A nanobody against flavin reductase from Krasilnikovia cinnamomea

The surface this nanobody covers on flavin reductase is built from helices and neighbouring loops, and it mixes aromatic side chains with polar and charged ones.

Target sequence: MTASSPDEHVGQRPTWLCRACAQPWPCPDARRELLQEFQGFTSVLTIYLSAQMCEAIQDFALHHDAPPPNLYQRFLGWVRSPESGEEPSA

Starting nanobody: QVQLQQSGGGLVQAGGSLRLSCAASGRTSSIILMGWFRQAPGKEREFVGGILSSGGRTTYADSVRGRFTISRDDAKATVYLQMNSLKPEDTAVYYCATLDKSFIGSGSGSPFIWGQGTQVTVSS

Predicted complex (target, then binder):
Amino acid sequence: MTASSPDEHVGQRPTWLCRACAQPWPCPDARRELLQEFQGFTSVLTIYLSAQMCEAIQDFALHHDAPPPNLYQRFLGWVRSPESGEEPSA
Amino acid sequence: QVQLQQSGGGLVQAGGSLRLSCAASGRTSSIILMGWFRQAPGKEREFVGGILSSGGRTTYADSVRGRFTISRDDAKATVYLQMNSLKPEDTAVYYCATLDKSFIGSGSGSPFIWGQGTQVTVSS
């Protein structure tokens, strides 16, 4: 049985929009959950998110969509500065 | 793929000890990280500690550091949480979870596979 539910903040492929809130994944809730789950293992979280970004780039290329700008900031830029409530910057 | 079976838990007096086990089955060679989490009634789930498969580095939440120890038995694909000097504040449902290589690119929600949970109750 699939563990995912409609209310989980997961990225839907090939669009990489969040299934629960429709924001670009990782959405704010997904970021919070990931930081909590990978507490103490930031380097592993970075590797995981880098793999997700590579999958997203591949999906965008396969569907001939222009990739959104600032994918690095979207997937990785928030990992090292979570405590200030920092907004993703371009 | 990977399934987790938890065991251990129960009721213990403050100051006592318990050992929790989390046995993984299925495609266990792809496991990257095994973690322990807990959730007390009315609270959000919190990280307790974890262990990397490569090199065995462990990390602990500040609230349990020095009292809880994570170890593993690679032959049994099992991770243990030894809980010593237990306090009533440690009362919670404890979950083990694993991060597995096959879920990294899936986008299927939390990248962790979760065990069923086991209750730990510490009486004062």

Every structure and every effect on binding here comes from a computer's assessment of a predicted interface, with nothing measured. Numbering is sequential along each chain and follows no antibody scheme. Mutations are made in the nanobody, always on the current lead, meaning the best design so far.

1. What does P111A/F112V do to the starting nanobody? Result: computed binding goes down. In CDR3, the longest binding loop, Pro111 rests against target Leu34, Phe38 and Tyr48, and Phe112 against target Glu37 and Phe38. The mutant has no reliable placement, plausibly because smaller side chains cover this largely hydrophobic patch less well.

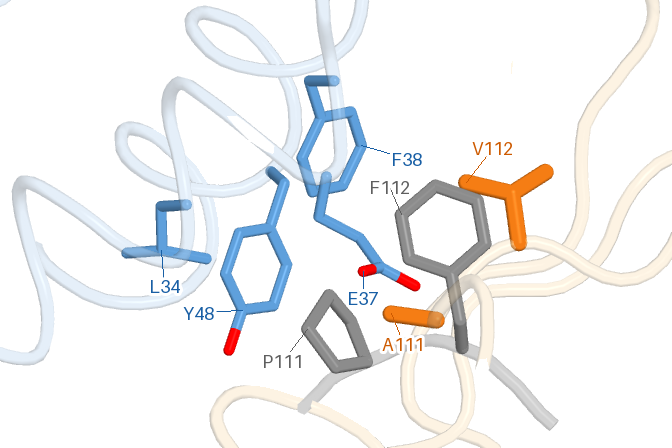
P111A/F112V, with old side chains gray, new ones orange, and target Leu34, Glu37, Phe38 and Tyr48 blue. Throughout, dashed lines are the polar contacts of just the one model drawn; the text goes by what most predictions agree on, which may be fewer bonds.

2. How does I104L/S110A/F112K fare in the same loop? Result: it lowers computed binding. Ile104 originally meets target Ala51, and Ser110 hydrogen-bonds to target Glu37. Trading the Phe112 ring for a charge beside target Phe38 may be costly, but the new pose is too uncertain to tell.

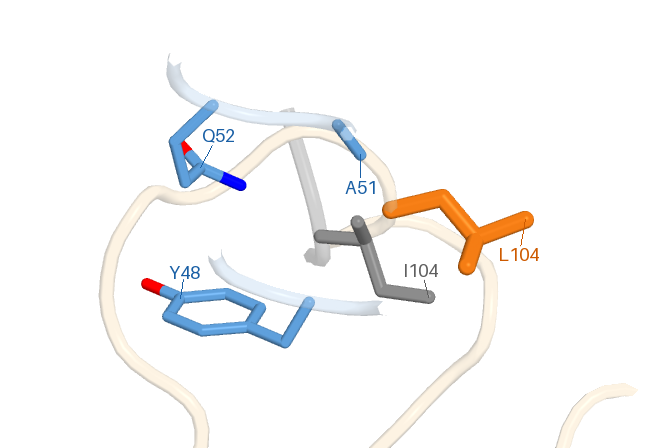
I104L laid onto the earlier pose, with target Tyr48, Ala51 and Gln52.

3. What if two CDR3 glycines take on charges, in G105R/G109E? Result: computed binding holds about level. Position 105 loses its backbone hydrogen bond to target Arg13, and the new arginine and glutamate only graze target Glu55 and Tyr48, respectively. Binder Gly107 gains a backbone hydrogen bond to target Gln52, which may compensate.

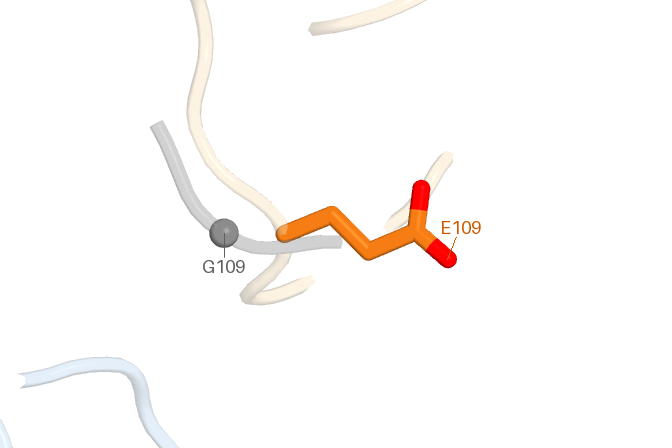
G109E, with the old binder laid onto the new pose.

4. What follows from L99R, at the base of CDR3? Result: computed binding drops. Leu99 lies against target Phe38, whereas the arginine mutant cannot be placed with confidence. Burying a charge in nonpolar surroundings is a likely penalty.

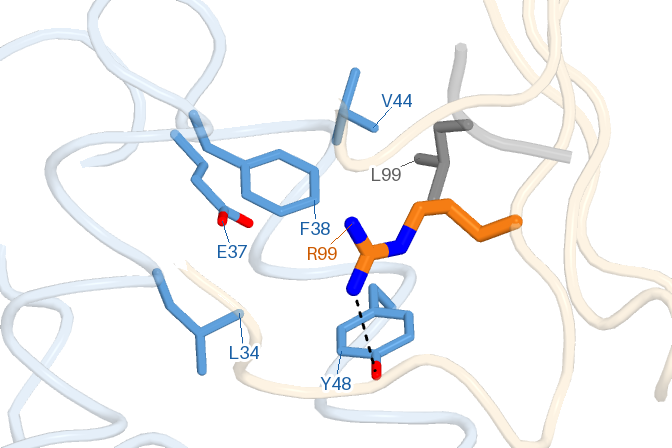
L99R with target Leu34, Glu37, Phe38, Val44 and Tyr48.

5. What about the larger side chains of S110R/P111F? Result: down goes computed binding. Ser110 supplies the hydrogen bond to target Glu37, and Pro111 fits among target Leu34, Phe38 and Tyr48. Crowding or a changed loop shape could be responsible, though no dependable structure emerges.

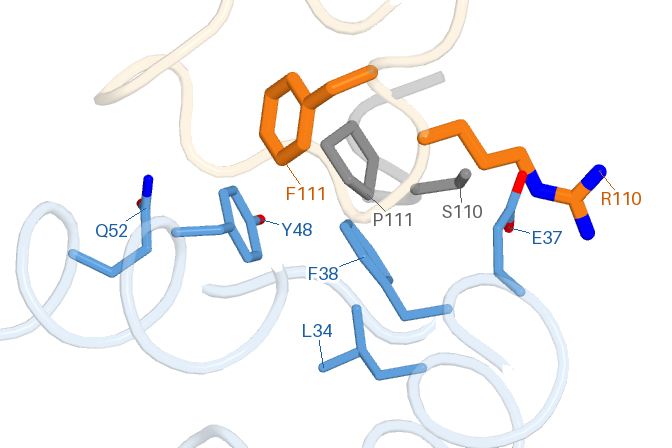
S110R/P111F with target Leu34, Glu37, Phe38 and Tyr48.

6. Where does G105V/G107A/F112R take the design? Result: to lower computed binding, with its new contacts unresolved. Beforehand, the Gly105 backbone bonds to target Arg13, and Gly107 brushes target Val10, Gly11 and Gln52. The Phe112 ring is again lost, but alongside other mutations, so its share is unknown.

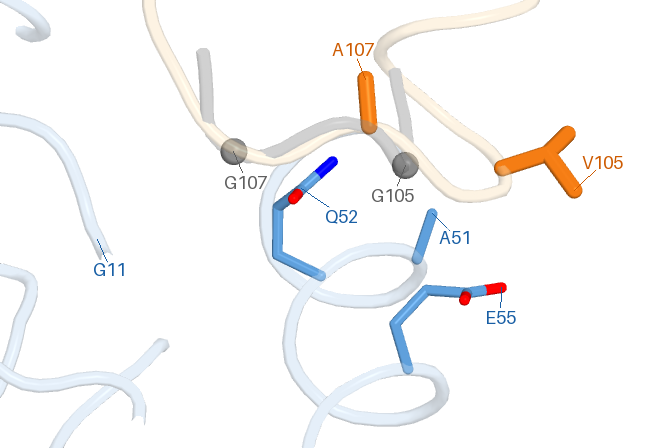
G105V/G107A laid onto the earlier pose, with target Gly11, Ala51, Gln52 and Glu55.

7. What does G50S do in CDR2? Result: computed binding hardly moves, and the starting design remains the current lead. Position 50 loses its faint contact with target Phe41. Binder Phe37 and Phe112 now reach that ring while binder Thr59 leaves it, apparently an even exchange.

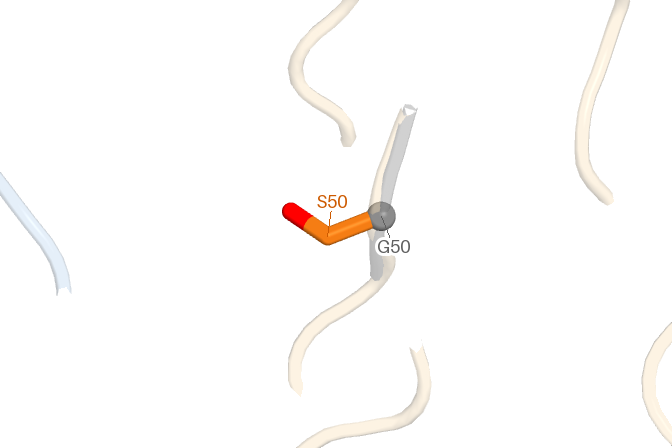
G50S, with the old binder laid onto the new pose.

8. How does G105R behave alone? Result: computed binding goes up, and this becomes the current lead. The backbone bond to target Arg13 disappears and Arg105 finds no lasting partner, so its own contacts do not explain the gain. The effect may be indirect: binder Phe103 now leans on target Val44 and Tyr48, and binder Arg57 hydrogen-bonds to the backbone of target Gly40.

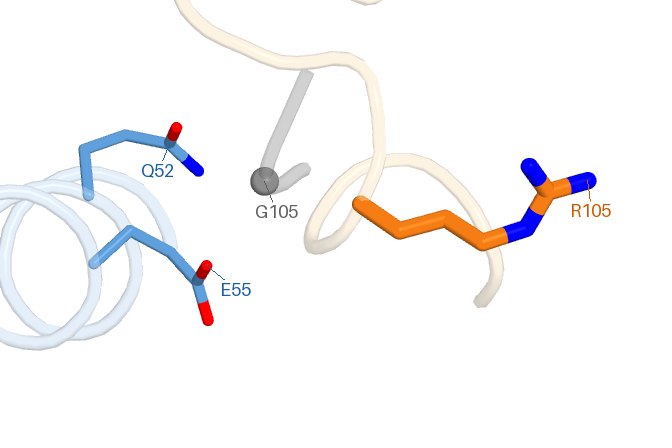
G105R with target Gln52 and Glu55.

9. What comes of G107V/S108A/S110N in CDR3? Result: computed binding is much the same, and the current lead stays. Position 107 exchanges a backbone hydrogen bond to target Tyr48 for a glancing touch on target Gly11. Ala108 still bonds to that glycine, backbone to backbone, and meets target Trp16 instead of Trp25. Position 110 switches its hydrogen bond from target Glu37 to Glu8. These trades seem to cancel.

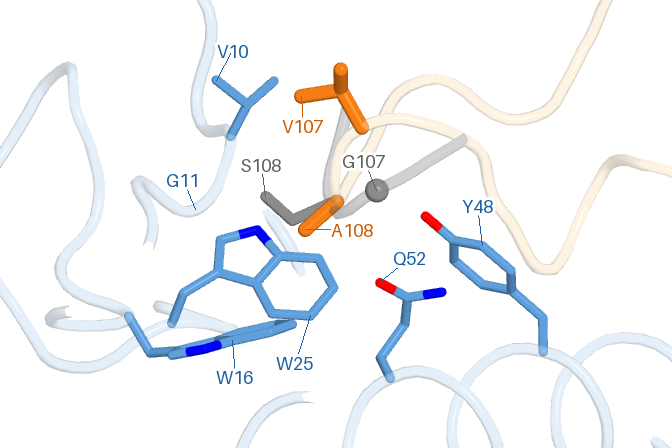
G107V/S108A with target Gly11, Trp16, Trp25 and Tyr48.

10. What happens with L33P/I104H/S110R? Result: computed binding falls steeply, and no trustworthy pose remains. In the current lead, Leu33 of CDR1 contacts target Phe41, Ile104 meets target Ala51 and Gln52, and Ser110 bonds to target Glu37. Proline may distort CDR1, and histidine may suit a nonpolar site poorly.

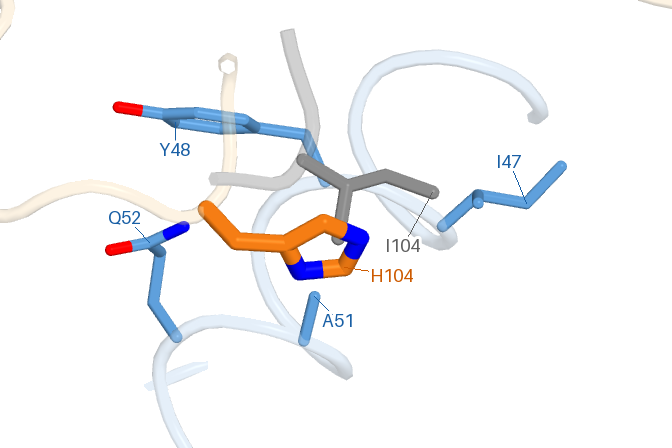
I104H with target Ile47, Tyr48, Ala51 and Gln52.

11. How does the interface respond to L99F/G109E? Result: computed binding rises, and both mutations are kept. Where Leu99 meets only target Phe38, Phe99 also reaches target Val44, Ile47 and Tyr48. Position 109 loses its backbone bond to that tyrosine, and binder Phe103 lets go of the target. A ring filling the hydrophobic patch is the likeliest explanation, although neither mutation is tested alone.

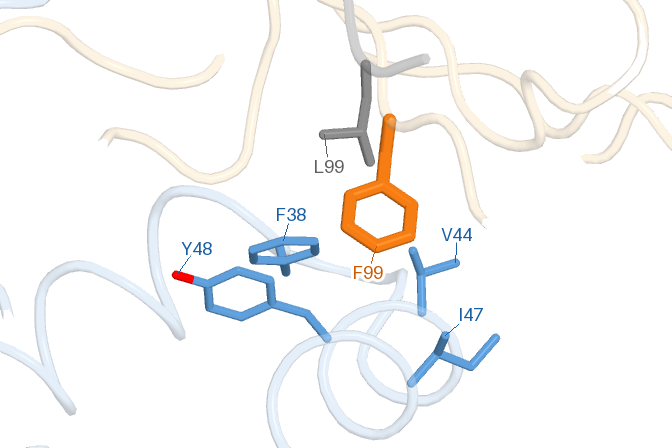
L99F with target Phe38, Val44, Ile47 and Tyr48.

12. What does F103R/G107T/S108Q do in the middle of CDR3? Result: computed binding climbs sharply, and all three join the current lead. Gly107 offers only backbone bonds, to target Gly11 and Gln52, whereas Thr107 hydrogen-bonds to target Arg13 and nestles against it, Trp16 and Glu55. Ser108 scarcely reaches the target, but Gln108 lies along target Gln12 and Arg13, bonding to the latter's backbone and, through its own backbone, to target Arg19. Arg103 makes only light contact, while binder Arg105 gains a salt bridge to target Glu55. Together, the mutations appear to fasten CDR3 to this polar region.

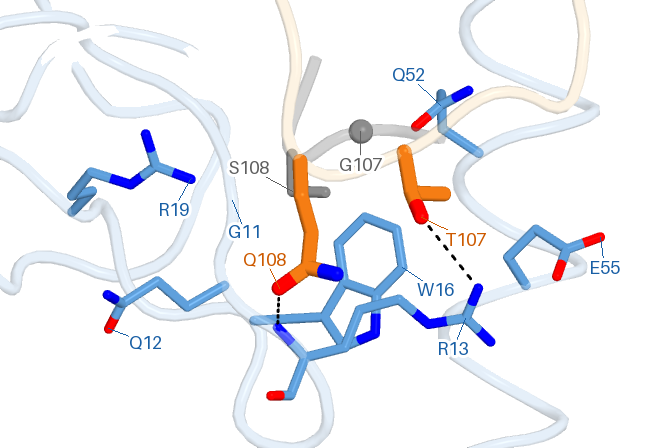
G107T/S108Q with target Gln12, Arg13, Trp16, Arg19 and Glu55.

13. What if the ring grows, in F99W? Result: computed binding goes far down. Trp99 touches target Phe38, Val44 and Tyr48 just as Phe99 does, so the contacts leave the loss unexplained. Perhaps the bulkier ring strains the fit.

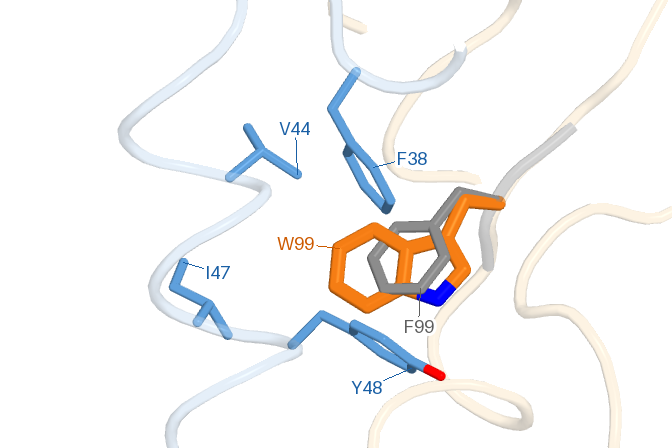
F99W with target Phe38, Val44, Ile47 and Tyr48.

14. How about G50S/L52I/I104V? Result: a large fall in computed binding, with no credible pose. Leu52 in CDR2 normally sits against target Phe41, and Ile104 against target Ile47. Since G50S alone was neutral on the starting design, suspicion falls on reshaping these two hydrophobic side chains.

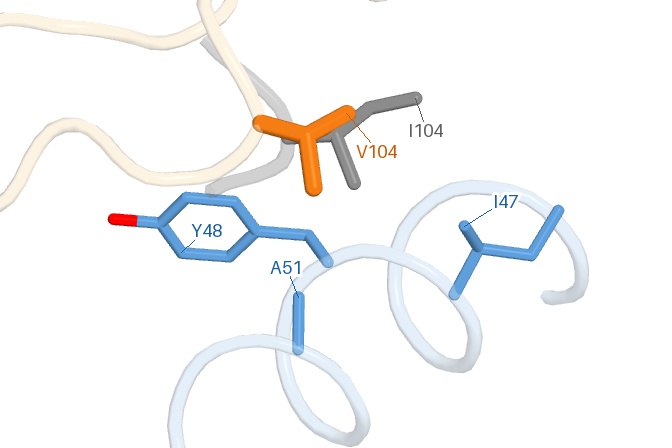
I104V with target Ile47, Tyr48 and Ala51.

15. What is the effect of L33A/F99Y/S110R? Result: computed binding drops heavily, and the nanobody's position becomes uncertain. Alanine shortens a side chain that touches target Phe41, tyrosine adds a hydroxyl to the ring facing target Phe38, Val44 and Tyr48, and arginine replaces a serine that skims target Glu8 and Val10. Any of these could contribute.

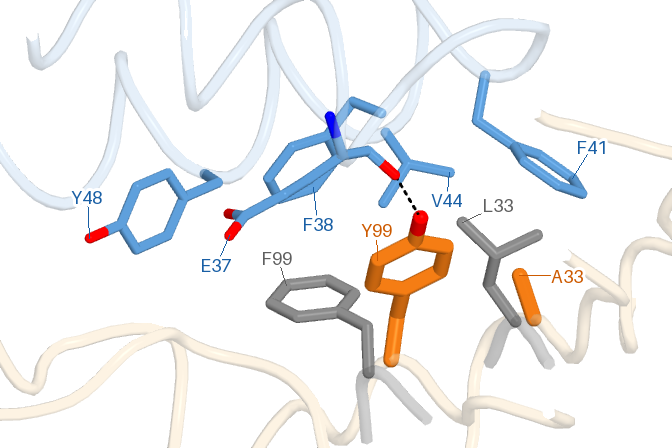
L33A/F99Y with target Phe38, Phe41, Val44 and Tyr48.

16. What does G50N/R57V bring to CDR2? Result: much lower computed binding. Arg57 lies over target Phe41 and hydrogen-bonds to the backbone of target Gly40, a bond valine's side chain cannot make. Asn50 might also crowd the target's ring, but without a reliable structure this remains inference.

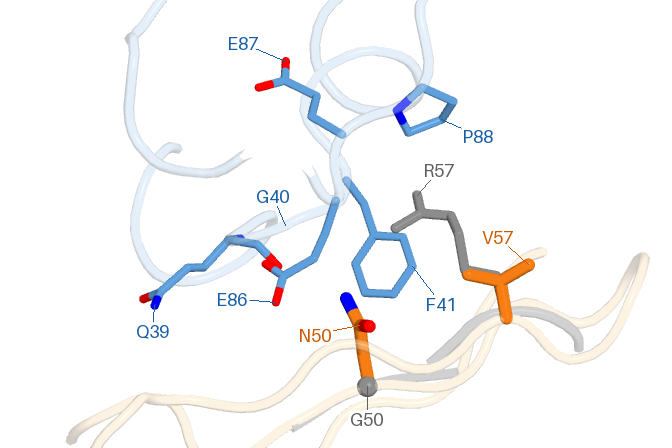
G50N/R57V laid onto the earlier pose, with target Gln39, Gly40 and Phe41.

17. How does G50T/S110A compare? Result: computed binding is essentially unchanged, so neither mutation is kept. Thr50 presses on target Phe41, which glycine only brushes, yet no net gain follows. Ala110, like the serine, merely skims target Glu8 and Val10, suggesting that the hydroxyl is dispensable in this design.

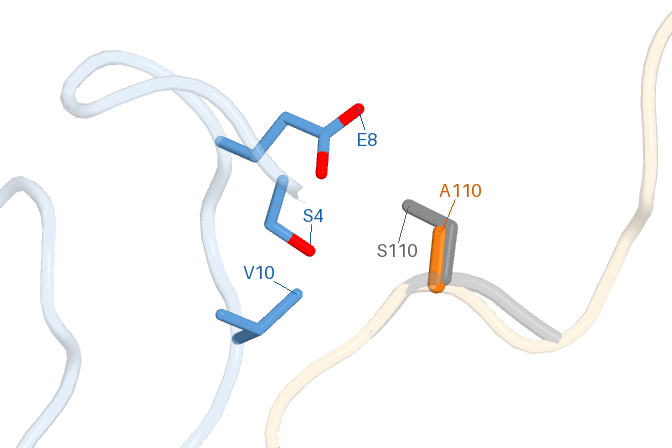
S110A with target Ser4, Glu8 and Val10.

The best design overall comes from round 12. It carries L99F/F103R/G105R/G107T/S108Q/G109E, and its computed binding is far above the starting nanobody's, with a confidently predicted interface.

Final sequence: QVQLQQSGGGLVQAGGSLRLSCAASGRTSSIILMGWFRQAPGKEREFVGGILSSGGRTTYADSVRGRFTISRDDAKATVYLQMNSLKPEDTAVYYCATFDKSRIRSTQESPFIWGQGTQVTVSS

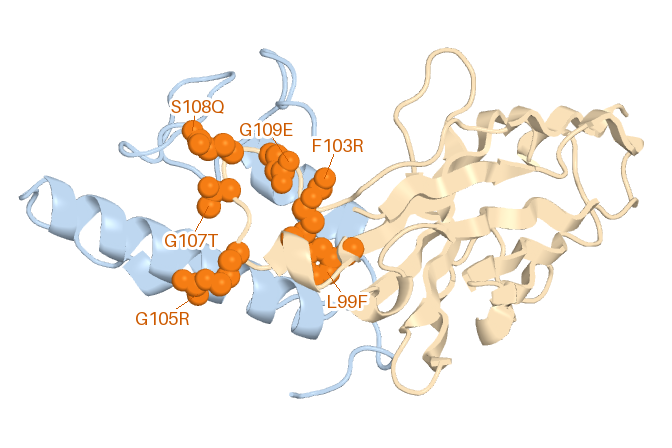
The final complex, with the target pale blue, the binder pale orange and the changed side chains as orange spheres.

What, then, does this target want? The predictions favor well-fitted hydrophobic cover for target Leu34, Phe38, Val44, Ile47 and Tyr48, supplied by binder Phe99, Ile104, Pro111 and Phe112. They also favor enclosing target Phe41 with binder Leu33, Leu52, Arg57 and Thr59, while framework Glu44 and Arg45 form salt bridges to target Arg32 and Glu37. Around target Arg13, Arg19 and Glu55, the preference is for polar partners: binder Thr107 and Gln108 for hydrogen bonds, and Arg105 for a salt bridge.

Binder positions 50 and 110 accept some small substitutions with little change in computed binding. The clearest things to avoid are arginine and tryptophan at binder position 99. Replacing binder Leu33, Leu52, Arg57, Ile104, Pro111 or Phe112, or introducing Tyr99 or Arg110, also looks unfavorable, though that evidence comes only from combined mutations.